The binder covers a surface of the target adhesin made of β-strands and the loops around them, where hydrophobic side chains are interspersed with polar and acidic ones. The binder is a 63-residue miniprotein that lays one strand alongside a target strand and rests a helix nearby. All structures and outcomes here are model predictions, and none has been checked by experiment.

Target sequence: MKFNFSALNKSLATALVSCAILGGAAAHAADSQSYTINLSATVPADSFQVIPVDSGWIDQTQTMGYDIATSKLQSFEKQFQYKNTAGAIQASLTGNLNTDGKPQLSNGTDVIPLAVKFNNVALSQTATTVVSESAAKAGGRTALNISQDDDKALTVNGSFTGSVAMIFEPVVAE

Starting binder: DESNYDVDSEMAVIIPFGPDSGVPPYHGPPLVRFPKGSSPRERRRIRERERRRLQRRLRRLAQ

This is the structural model for those sequences.
């Protein structure tokens, strides 16, 4: 009489039913394998960055172009990448600012005030949010724009020099 | 923990314009440290103090 092995791998009660069949069914049931998958991940600590997308210019003196047709300075614009995993990003101007809180170029006698925007947000000596918390967590790219502050044709001439200094920082939660 | 401080970073940038400005370009992360467990008010005070120190440094570099 041939045997039957429906009560497989544990063979607890089924040994009573299949008297002539020993071991075969139980052996097949006992062959199940356990697997260990060793996984690891490293989640970096909170990060904050504001850096130029193209770093080739940032260690060099810059020039604002002059538009002959309009007699105005051409704007200076550079892309920056940003991220803050912990909150928004704020920015402020520092260094030599005029009475309106704006940087300026000078030839020694005359001045040309400059307007500074980051992410299309005008900067001043007061720290101002330039990247929202949600955008900063996502990370992205935006423009730093430095332009002539007023919309007037220049009537001054000569070699104009100056600097723009700014500070970017994560917003501290209250 | 020997790190009794939380550390934030800032990013300071100086962009000189013109061929003879006398101001070197600058970019770099000054660090701001807060005692662990410090209140939001204390952290604001510390950040304001460190911002003033950074502004003075940047003003010297921009001179």
């Amino acid at each position: 009489m041939k045997f039957n092995f429906s009560a497989l791998n544990k063979s607890l009660a089924t040994a009573l039913v299949s008297c002539a069949i020993l071991g075969g069914a139980a052996a097949h049931a006992a062959d199940s394998q356990s697997y260990t998958i060793n996984l690891s991940a490293t989640v970096p600590a909170d990060s904050f960055q504001v850096i130029p997308v193209d770093s080739g210019w940032i260690d060099q003196t810059q020039t604002m172009g002059y538009d002959i047709a309009t007699s105005k300075l051409q704007s200076f614009e550079k892309q920056f990448q940003y991220k803050n995993t912990a909150g928004a990003i704020q920015a402020s101007l520092t260094g030599n600012l005029n009475t309106d809180g704006k940087p300026q170029l000078s030839n020694g006698t005359d001045v040309i005030p400059l307007a500074v925007k980051f992410n299309n947000v005008a900067l001043s000596q007061t720290a101002t949010t330039v990247v929202s918390e949600s955008a900063a967590k996502a990370g992205g790219r935006t423009a730093l724009n430095i332009s002539q502050d007023d919309d007037k044709a220049l009537t001054v001439n000569g070699s104009f020099t100056g600097s723009v200094a700014m500070i970017f920082e994560p917003v501290v939660a209250e | 923990d020997e790190s009794n401080y939380d550390v934030d970073s800032e990013m300071a940038v100086i962009i000189p314009f013109g061929p003879d400005s006398g101001v070197p370009p600058y970019h770099g992360p000054p660090l701001v440290r807060f005692p662990k467990g410090s209140s939001p008010r204390e952290r604001r005070r510390i950040r304001e103090r460190e911002r003033r120190r950074l502004q003075r440094r940047l003003r010297r570099l921009a001179q």

Each trial mutates the incumbent, the best design so far, and is compared with it. Mutations always refer to the binder.

## Trial 1: Position 31

What does L31K do, putting lysine in place of a leucine in the binder's fourth strand?

Prediction: Predicted affinity increases greatly, and L31K is carried forward. Neither side chain keeps a steady contact with the target, so direct contacts do not explain the gain. Elsewhere, binder Met11, Arg47 and Arg51 gain packing against target Phe168, Pro170 and Glu169 respectively, while binder Glu10 leaves target Ile167.

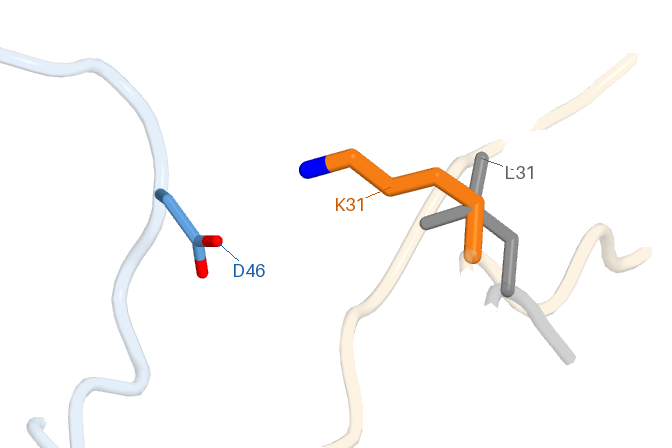
L31K near target Asp46, with the old side chain gray, the new one orange and the target's residues blue. Throughout, dashed lines are the polar contacts of just the one model drawn; the discussion ignores those that don't recur across predictions.

## Trial 2: Charge at position 31

What happens when K31E reverses the charge at the same position?

Prediction: The mutation is predicted to weaken binding, so Lys31 stays. Glutamate makes no lasting target contact either. Since lysine fares better than both leucine and glutamate, one plausible inference is that positive charge helps from a distance, on a target surface bearing several acidic residues.

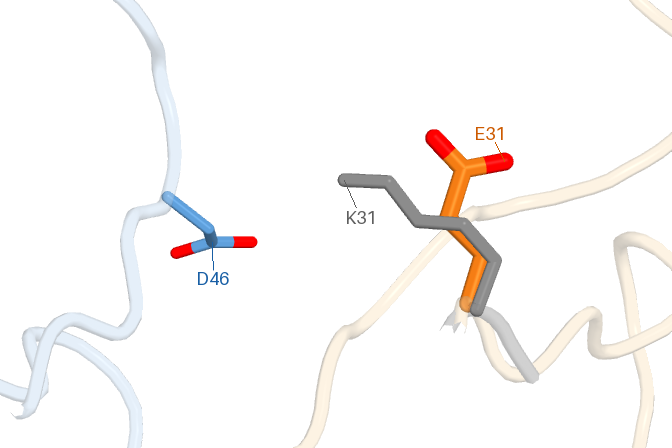
K31E shown with target Asp46.

## Trial 3: Position 12

How does the binder respond to A12N, in the second strand, which pairs with the target?

Prediction: Predicted affinity is much lower, and Ala12 is kept. Alanine only grazes target Met166, and asparagine grazes Met166 and Ile167, a difference too small to explain the loss. Asparagine is generally a poor strand former, and its polar amide may be unwelcome beside these hydrophobic residues.

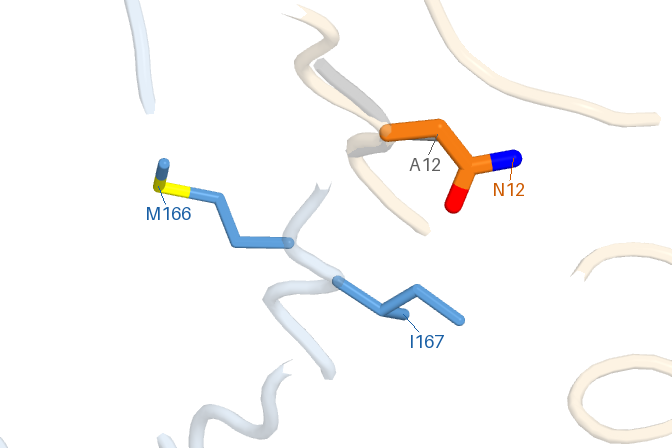
A12N beside target Met166 and Ile167.

## Trial 4: Position 21

What comes of S21D, in the loop following the pairing strand?

Prediction: Predicted affinity decreases, and the incumbent stands. Serine lightly brushes target Thr161 and Gly162, whereas aspartate forms a hydrogen bond to Thr161. Binder Pro19 also settles against Thr161, but binder Val23 loses its packing on target Ser163. The new bond may not repay the cost of shifting the loop or drawing a charge away from water.

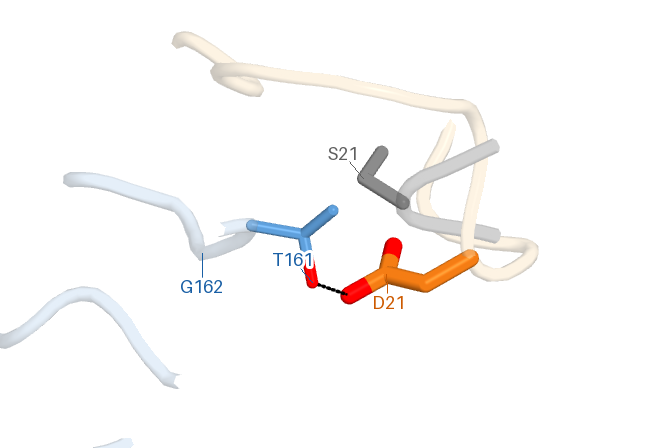
S21D next to target Thr161 and Gly162.

## Trial 5: Positions 9, 44 and 58

What is the effect of S9I/R44L/L58E, with one mutation in the first strand and two in the helix?

Prediction: The set is predicted to weaken binding severely and is dropped. The variant cannot be placed on the target with confidence, so only the old contacts are known. Ser9 skims target Phe48 and Pro170, Arg44 packs and forms a salt bridge with target Glu174, and Leu58 lies against target Thr94 and Ile167. Losing that charge pair or putting an acid against Ile167 could each be costly, but no mutation can be singled out.

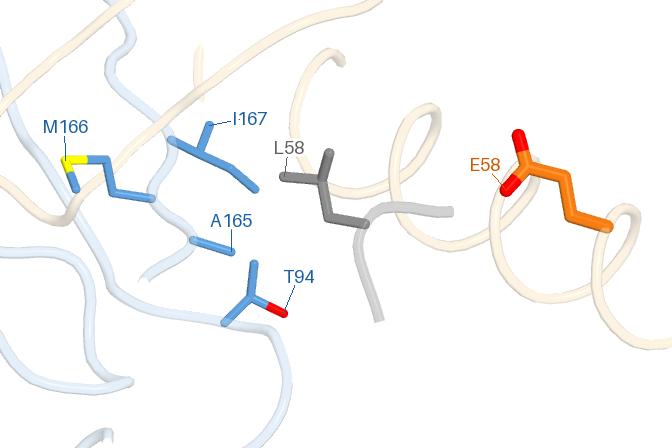
L58E with target Thr94, Ala165, Met166 and Ile167, the variant being laid onto the earlier design's pose.

## Trial 6: Position 10

What does E10K change, in the loop just before the pairing strand?

Prediction: Predicted affinity is higher, and E10K joins the incumbent. Glu10 sits against target Glu169, bringing two negative charges together. Lysine keeps the packing and turns that repulsion into a salt bridge. This likely accounts for the gain, which comes even though binder Arg47 and Gln55 lose their packing on target Pro170 and Thr94.

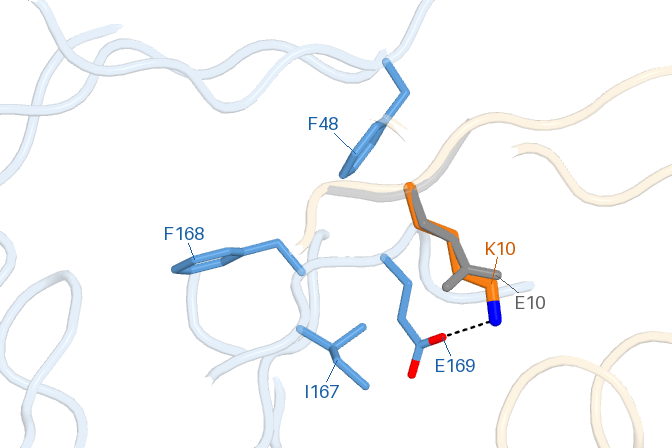
E10K among target Phe48, Ile167, Phe168 and Glu169.

## Trial 7: Position 29

How does P29R, in the loop leading to the fourth strand, affect the complex?

Prediction: It is predicted to strengthen binding and is retained. Proline has no persistent target contact. The long arginine side chain reaches target Asp46 for a salt bridge and donates a hydrogen bond to the backbone of target Phe48, while binder Ser9 gains a hydrogen bond to Asp46. These links may help, as may freeing the loop from proline's rigid ring.

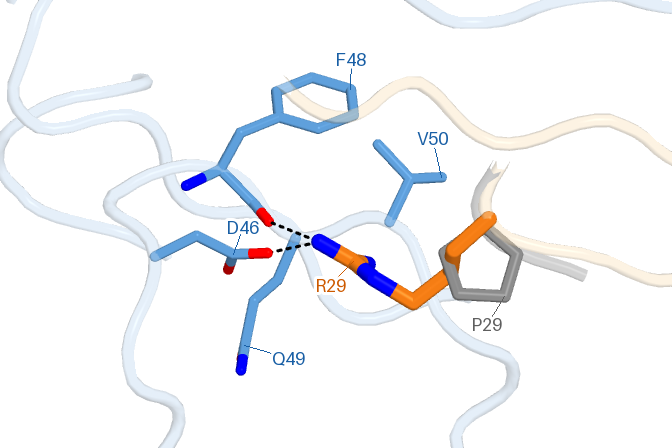
P29R with target Asp46, Phe48, Gln49 and Val50.

## Trial 8: Position 11

What follows from M11Y, which puts an aromatic ring at the start of the pairing strand?

Prediction: Predicted affinity is essentially unchanged, so Met11 remains for now. Both residues pack against target Val50 and Phe168 and share a backbone hydrogen bond with Phe168. Tyrosine also reaches target Phe80. Binder Val13 gains packing on target Ile58 and Met166, while binder Arg44 loses it on target Glu174. This hydrophobic patch seems to accept either side chain.

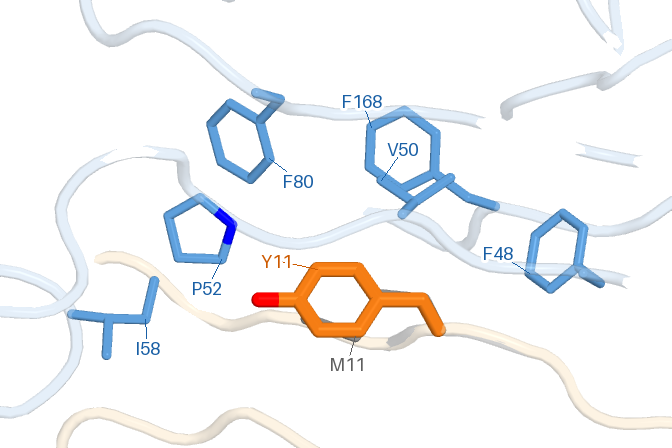
M11Y among target Phe48, Val50, Pro52, Ile58, Phe80 and Phe168.

## Trial 9: Positions 10, 11 and 47

How does K10R/M11Y/R47L fare, combining the tyrosine with a loop mutation and a helix mutation?

Prediction: Predicted affinity increases, and all three mutations are carried forward. Arg10 still packs on target Glu169 but lacks lysine's salt bridge. Tyr11 keeps methionine's contacts with target Val50 and Phe168. In the helix, Arg47 rests on target Val172, whereas Leu47 rests on Glu169.

Elsewhere, binder Asp8 gains packing on target Pro170, and binder Val13 on target Ile58 and Met166. Binder Ile14 leaves target Ala165, and binder Arg44 loses its salt bridge to target Glu174. Because M11Y alone is neutral, the gain presumably involves K10R, R47L or the combination.

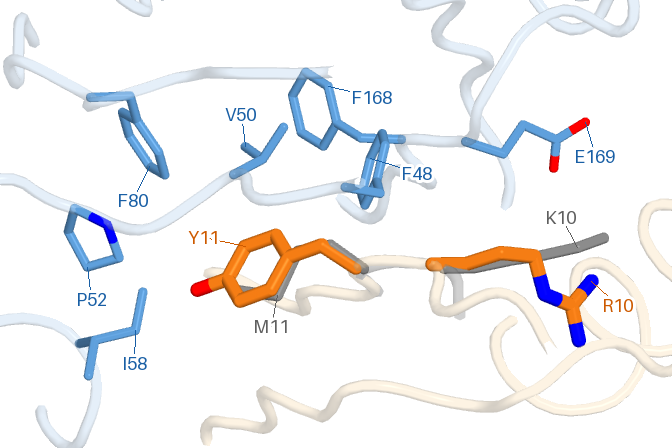
M11Y and K10R with target Phe48, Val50, Pro52, Ile58, Phe80, Phe168 and Glu169.

## Trial 10: Position 8

What does D8L do, exchanging an acid for a hydrophobic residue in the first strand?

Prediction: There is no appreciable change in predicted affinity, and Asp8 stays. Both side chains lean on target Pro170, though binder Arg43 loses its packing on target Val172 in the variant. The contact with Pro170 appears not to demand a hydrophobic partner.

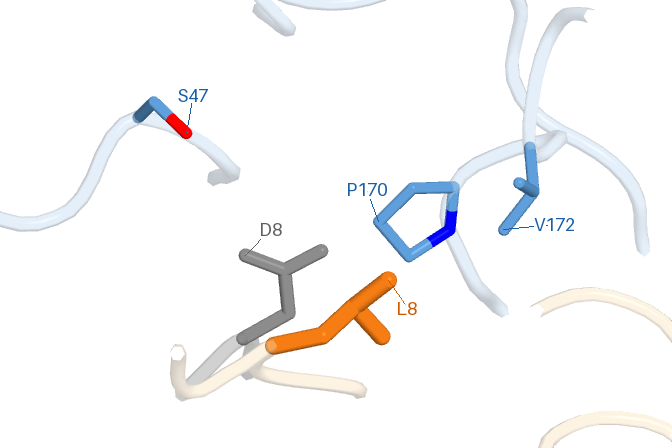
D8L near target Ser47, Pro170 and Val172.

## Trial 11: Position 59

What is the result of R59L, near the far end of the helix?

Prediction: Predicted affinity holds about level, leaving Arg59 in place. Arginine lies against target Gly95, and leucine against both Gly95 and Asn96. This small, polar stretch of loop probably offers leucine little hydrophobic surface, and arginine has no salt bridge there to lose.

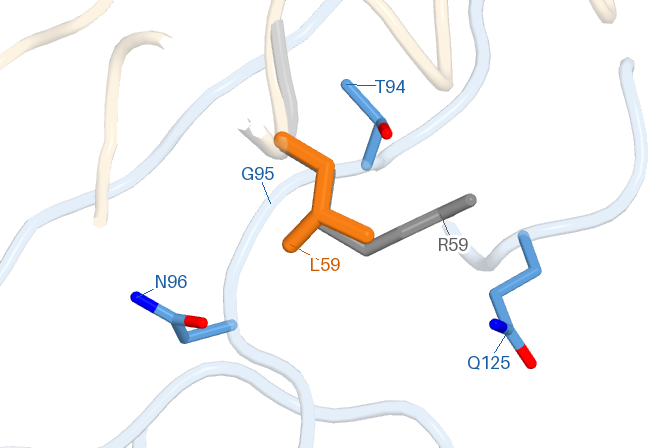
R59L beside target Thr94, Gly95, Asn96 and Gln125.

## Trial 12: Positions 17, 40 and 58

What happens with F17Y/P40Y/L58D, which alters the pairing strand and both ends of the helix?

Prediction: Predicted affinity decreases sharply, and the set is discarded. Phe17 fills a largely hydrophobic pocket formed by target Gln62, Thr63, Met64, Phe76, Leu105, Ile146 and Val164. Tyrosine keeps the backbone hydrogen bond to target Gly162 but packs only on Thr63, Met64 and Leu105, perhaps because its hydroxyl is hard to bury. Tyr40 extends proline's contact with target Glu174 to Val172 and Ala173. Asp58 retains leucine's contact with target Thr94 but loses Ile167.

Binder Arg10 gains a salt bridge to target Glu169, while binder Asp8, Leu47 and Arg51 each lose some packing. The cause is not isolated, although this trial and trial 5 both put an acid at position 58.

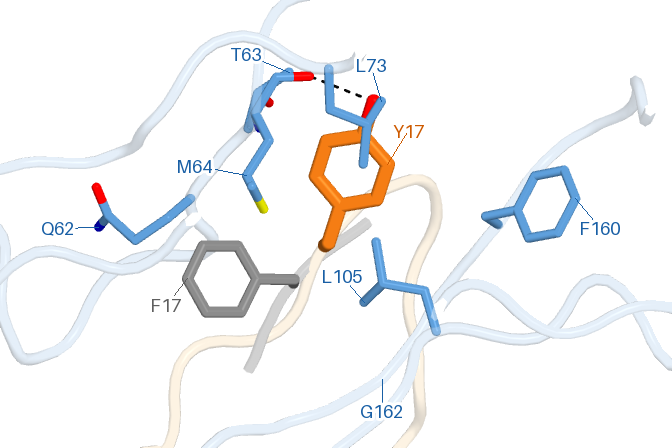
F17Y among target Gln62, Thr63, Met64, Leu73, Leu105, Phe160 and Gly162.

## Trial 13: Position 27

How does H27K, in the third strand, compare with the incumbent?

Prediction: The two have similar predicted affinity, and His27 is kept. Histidine packs on target Ile58 and forms a hydrogen bond with target Asp59. Lysine packs on both and forms a salt bridge with Asp59, and binder Arg44 regains its bridge to target Glu174. Water may compete well enough with these charge pairs to leave little net benefit.

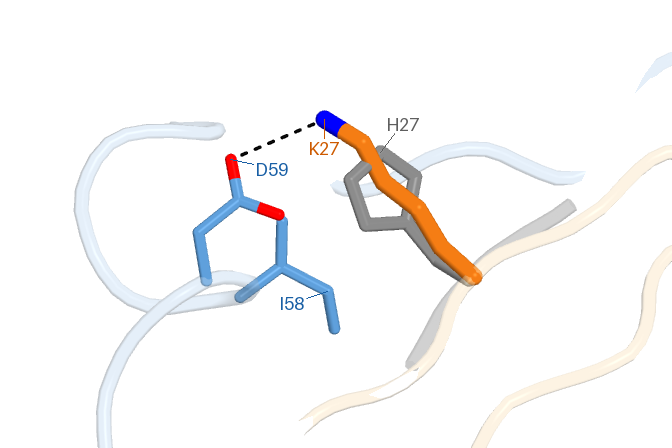
H27K with target Ile58 and Asp59.

## Trial 14: Positions 9, 29 and 40

What comes of S9D/R29E/P40E, which adds three acidic side chains?

Prediction: Predicted affinity hardly moves, and the incumbent is unchanged. Asp9 trades serine's hydrogen bond to target Asp46 for packing on target Phe48. Glu29 gives up arginine's links to Asp46 and the Phe48 backbone and merely brushes target Ile51. Glu40 rests on target Ala173, where proline rests on Glu174. Either the mutations offset one another or the Asp46 links are dispensable here, in which case removing proline may explain part of the gain in trial 7.

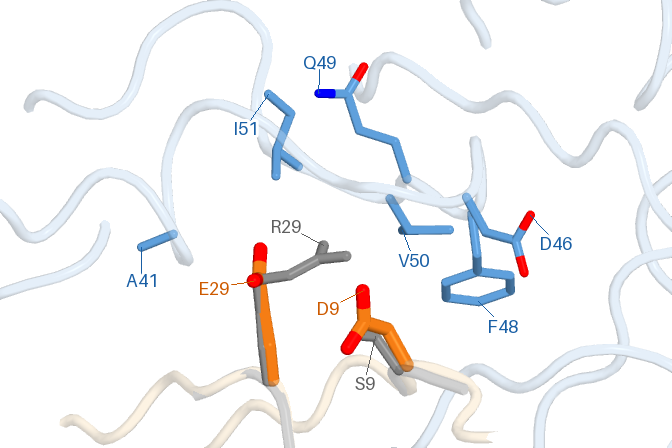
R29E and S9D with target Ala41, Asp46, Phe48, Gln49, Val50 and Ile51.

## Trial 15: Positions 17, 23 and 29

What is the effect of F17L/V23Q/R29K, spanning the pocket residue and two loops?

Prediction: The set leaves predicted affinity much as it is and is not adopted. Leu17 keeps target Gln62, Met64 and Leu105 and the backbone bond to Gly162, but loses the rest of phenylalanine's pocket contacts. Val23 packs on target Ser163, whereas Gln23 only skims Thr61 and Ser163. Lys29 preserves the salt bridge to target Asp46 without the bond to Phe48. Binder Ile14 and Ser21 gain packing on target Ala165 and Thr161, which might compensate.

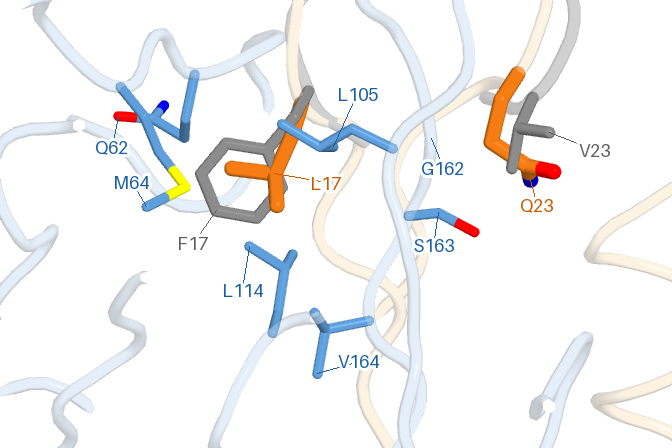
F17L and V23Q with target Gln62, Met64, Leu105, Leu114, Gly162, Ser163 and Val164.

## Trial 16: Position 17

What does F17L do on its own?

Prediction: Predicted affinity is again about the same, and Phe17 stays. Leucine holds target Gln62, Met64, Leu105 and the Gly162 backbone, while letting go of Thr63, Phe76, Ile146 and Val164. It therefore needs no compensating mutations. A hydrophobic side chain that partly fills the pocket appears to be enough.

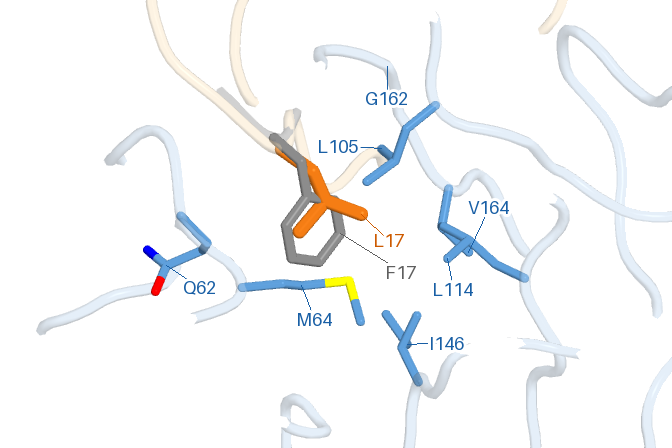
F17L among target Gln62, Met64, Leu105, Leu114, Ile146, Gly162 and Val164.

## Trial 17: Side-chain size at position 27

What happens when H27S shortens this side chain in the third strand?

Prediction: No clear shift in predicted affinity results, so His27 remains. Serine loses the hydrogen bond to target Asp59 and scarcely reaches target Ile58. With histidine, lysine and serine all comparable, this position seems to contribute little.

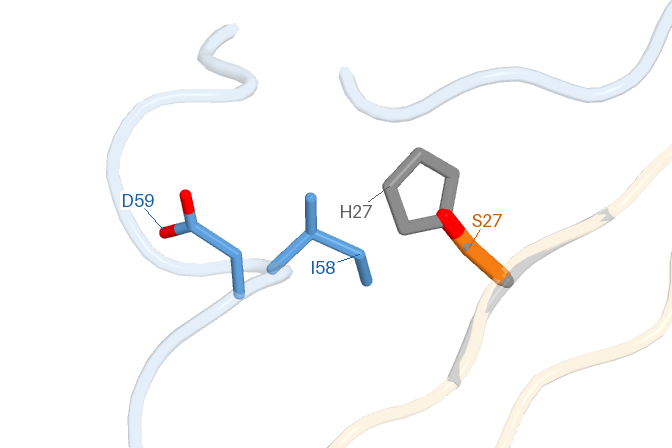
H27S beside target Ile58 and Asp59.

## The final design

The best design overall comes from trial 9 and differs from the start by E10R/M11Y/P29R/L31K/R47L. Its predicted affinity is far higher than that of the starting binder, and its interface is modelled with confidence.

Final binder: DESNYDVDSRYAVIIPFGPDSGVPPYHGRPKVRFPKGSSPRERRRILERERRRLQRRLRRLAQ

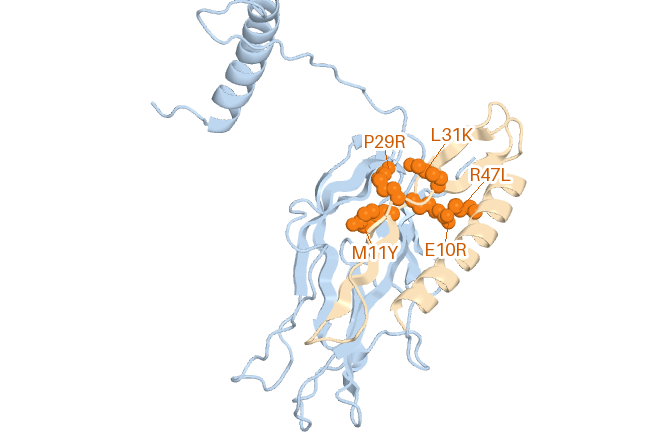
The whole final complex, with the target pale blue, the binder pale orange and side chains that differ from the start as orange spheres.

## What does this target want from a binder?

The predictions favor a paired strand carrying hydrophobic side chains. Binder residues 11, 13, 15 and 17 form backbone hydrogen bonds with target Phe168, Met166, Val164 and Gly162. Methionine or tyrosine serves at 11, and phenylalanine or leucine at 17. Val13 and Ile15 pack against hydrophobic target residues but are never varied. The helix adds a second contact surface, with binder Leu54 and Leu58 on target Ile167 and binder Arg51 bridging to target Glu169.

Positive charge is favored at particular binder sites: lysine or arginine at 10, beside target Glu169, and lysine at 31, despite its lack of steady contact. Arginine is preferred to proline at 29, though its salt bridge may not be essential. Positions 8, 27 and 59 tolerate the alternatives tried.

The predictions argue against asparagine at 12, aspartate at 21 and glutamate at 10 or 31. Acids at 58 and tyrosine at 17 are suspect, although they appear only alongside other mutations. An extra contact alone is no assurance of stronger predicted binding.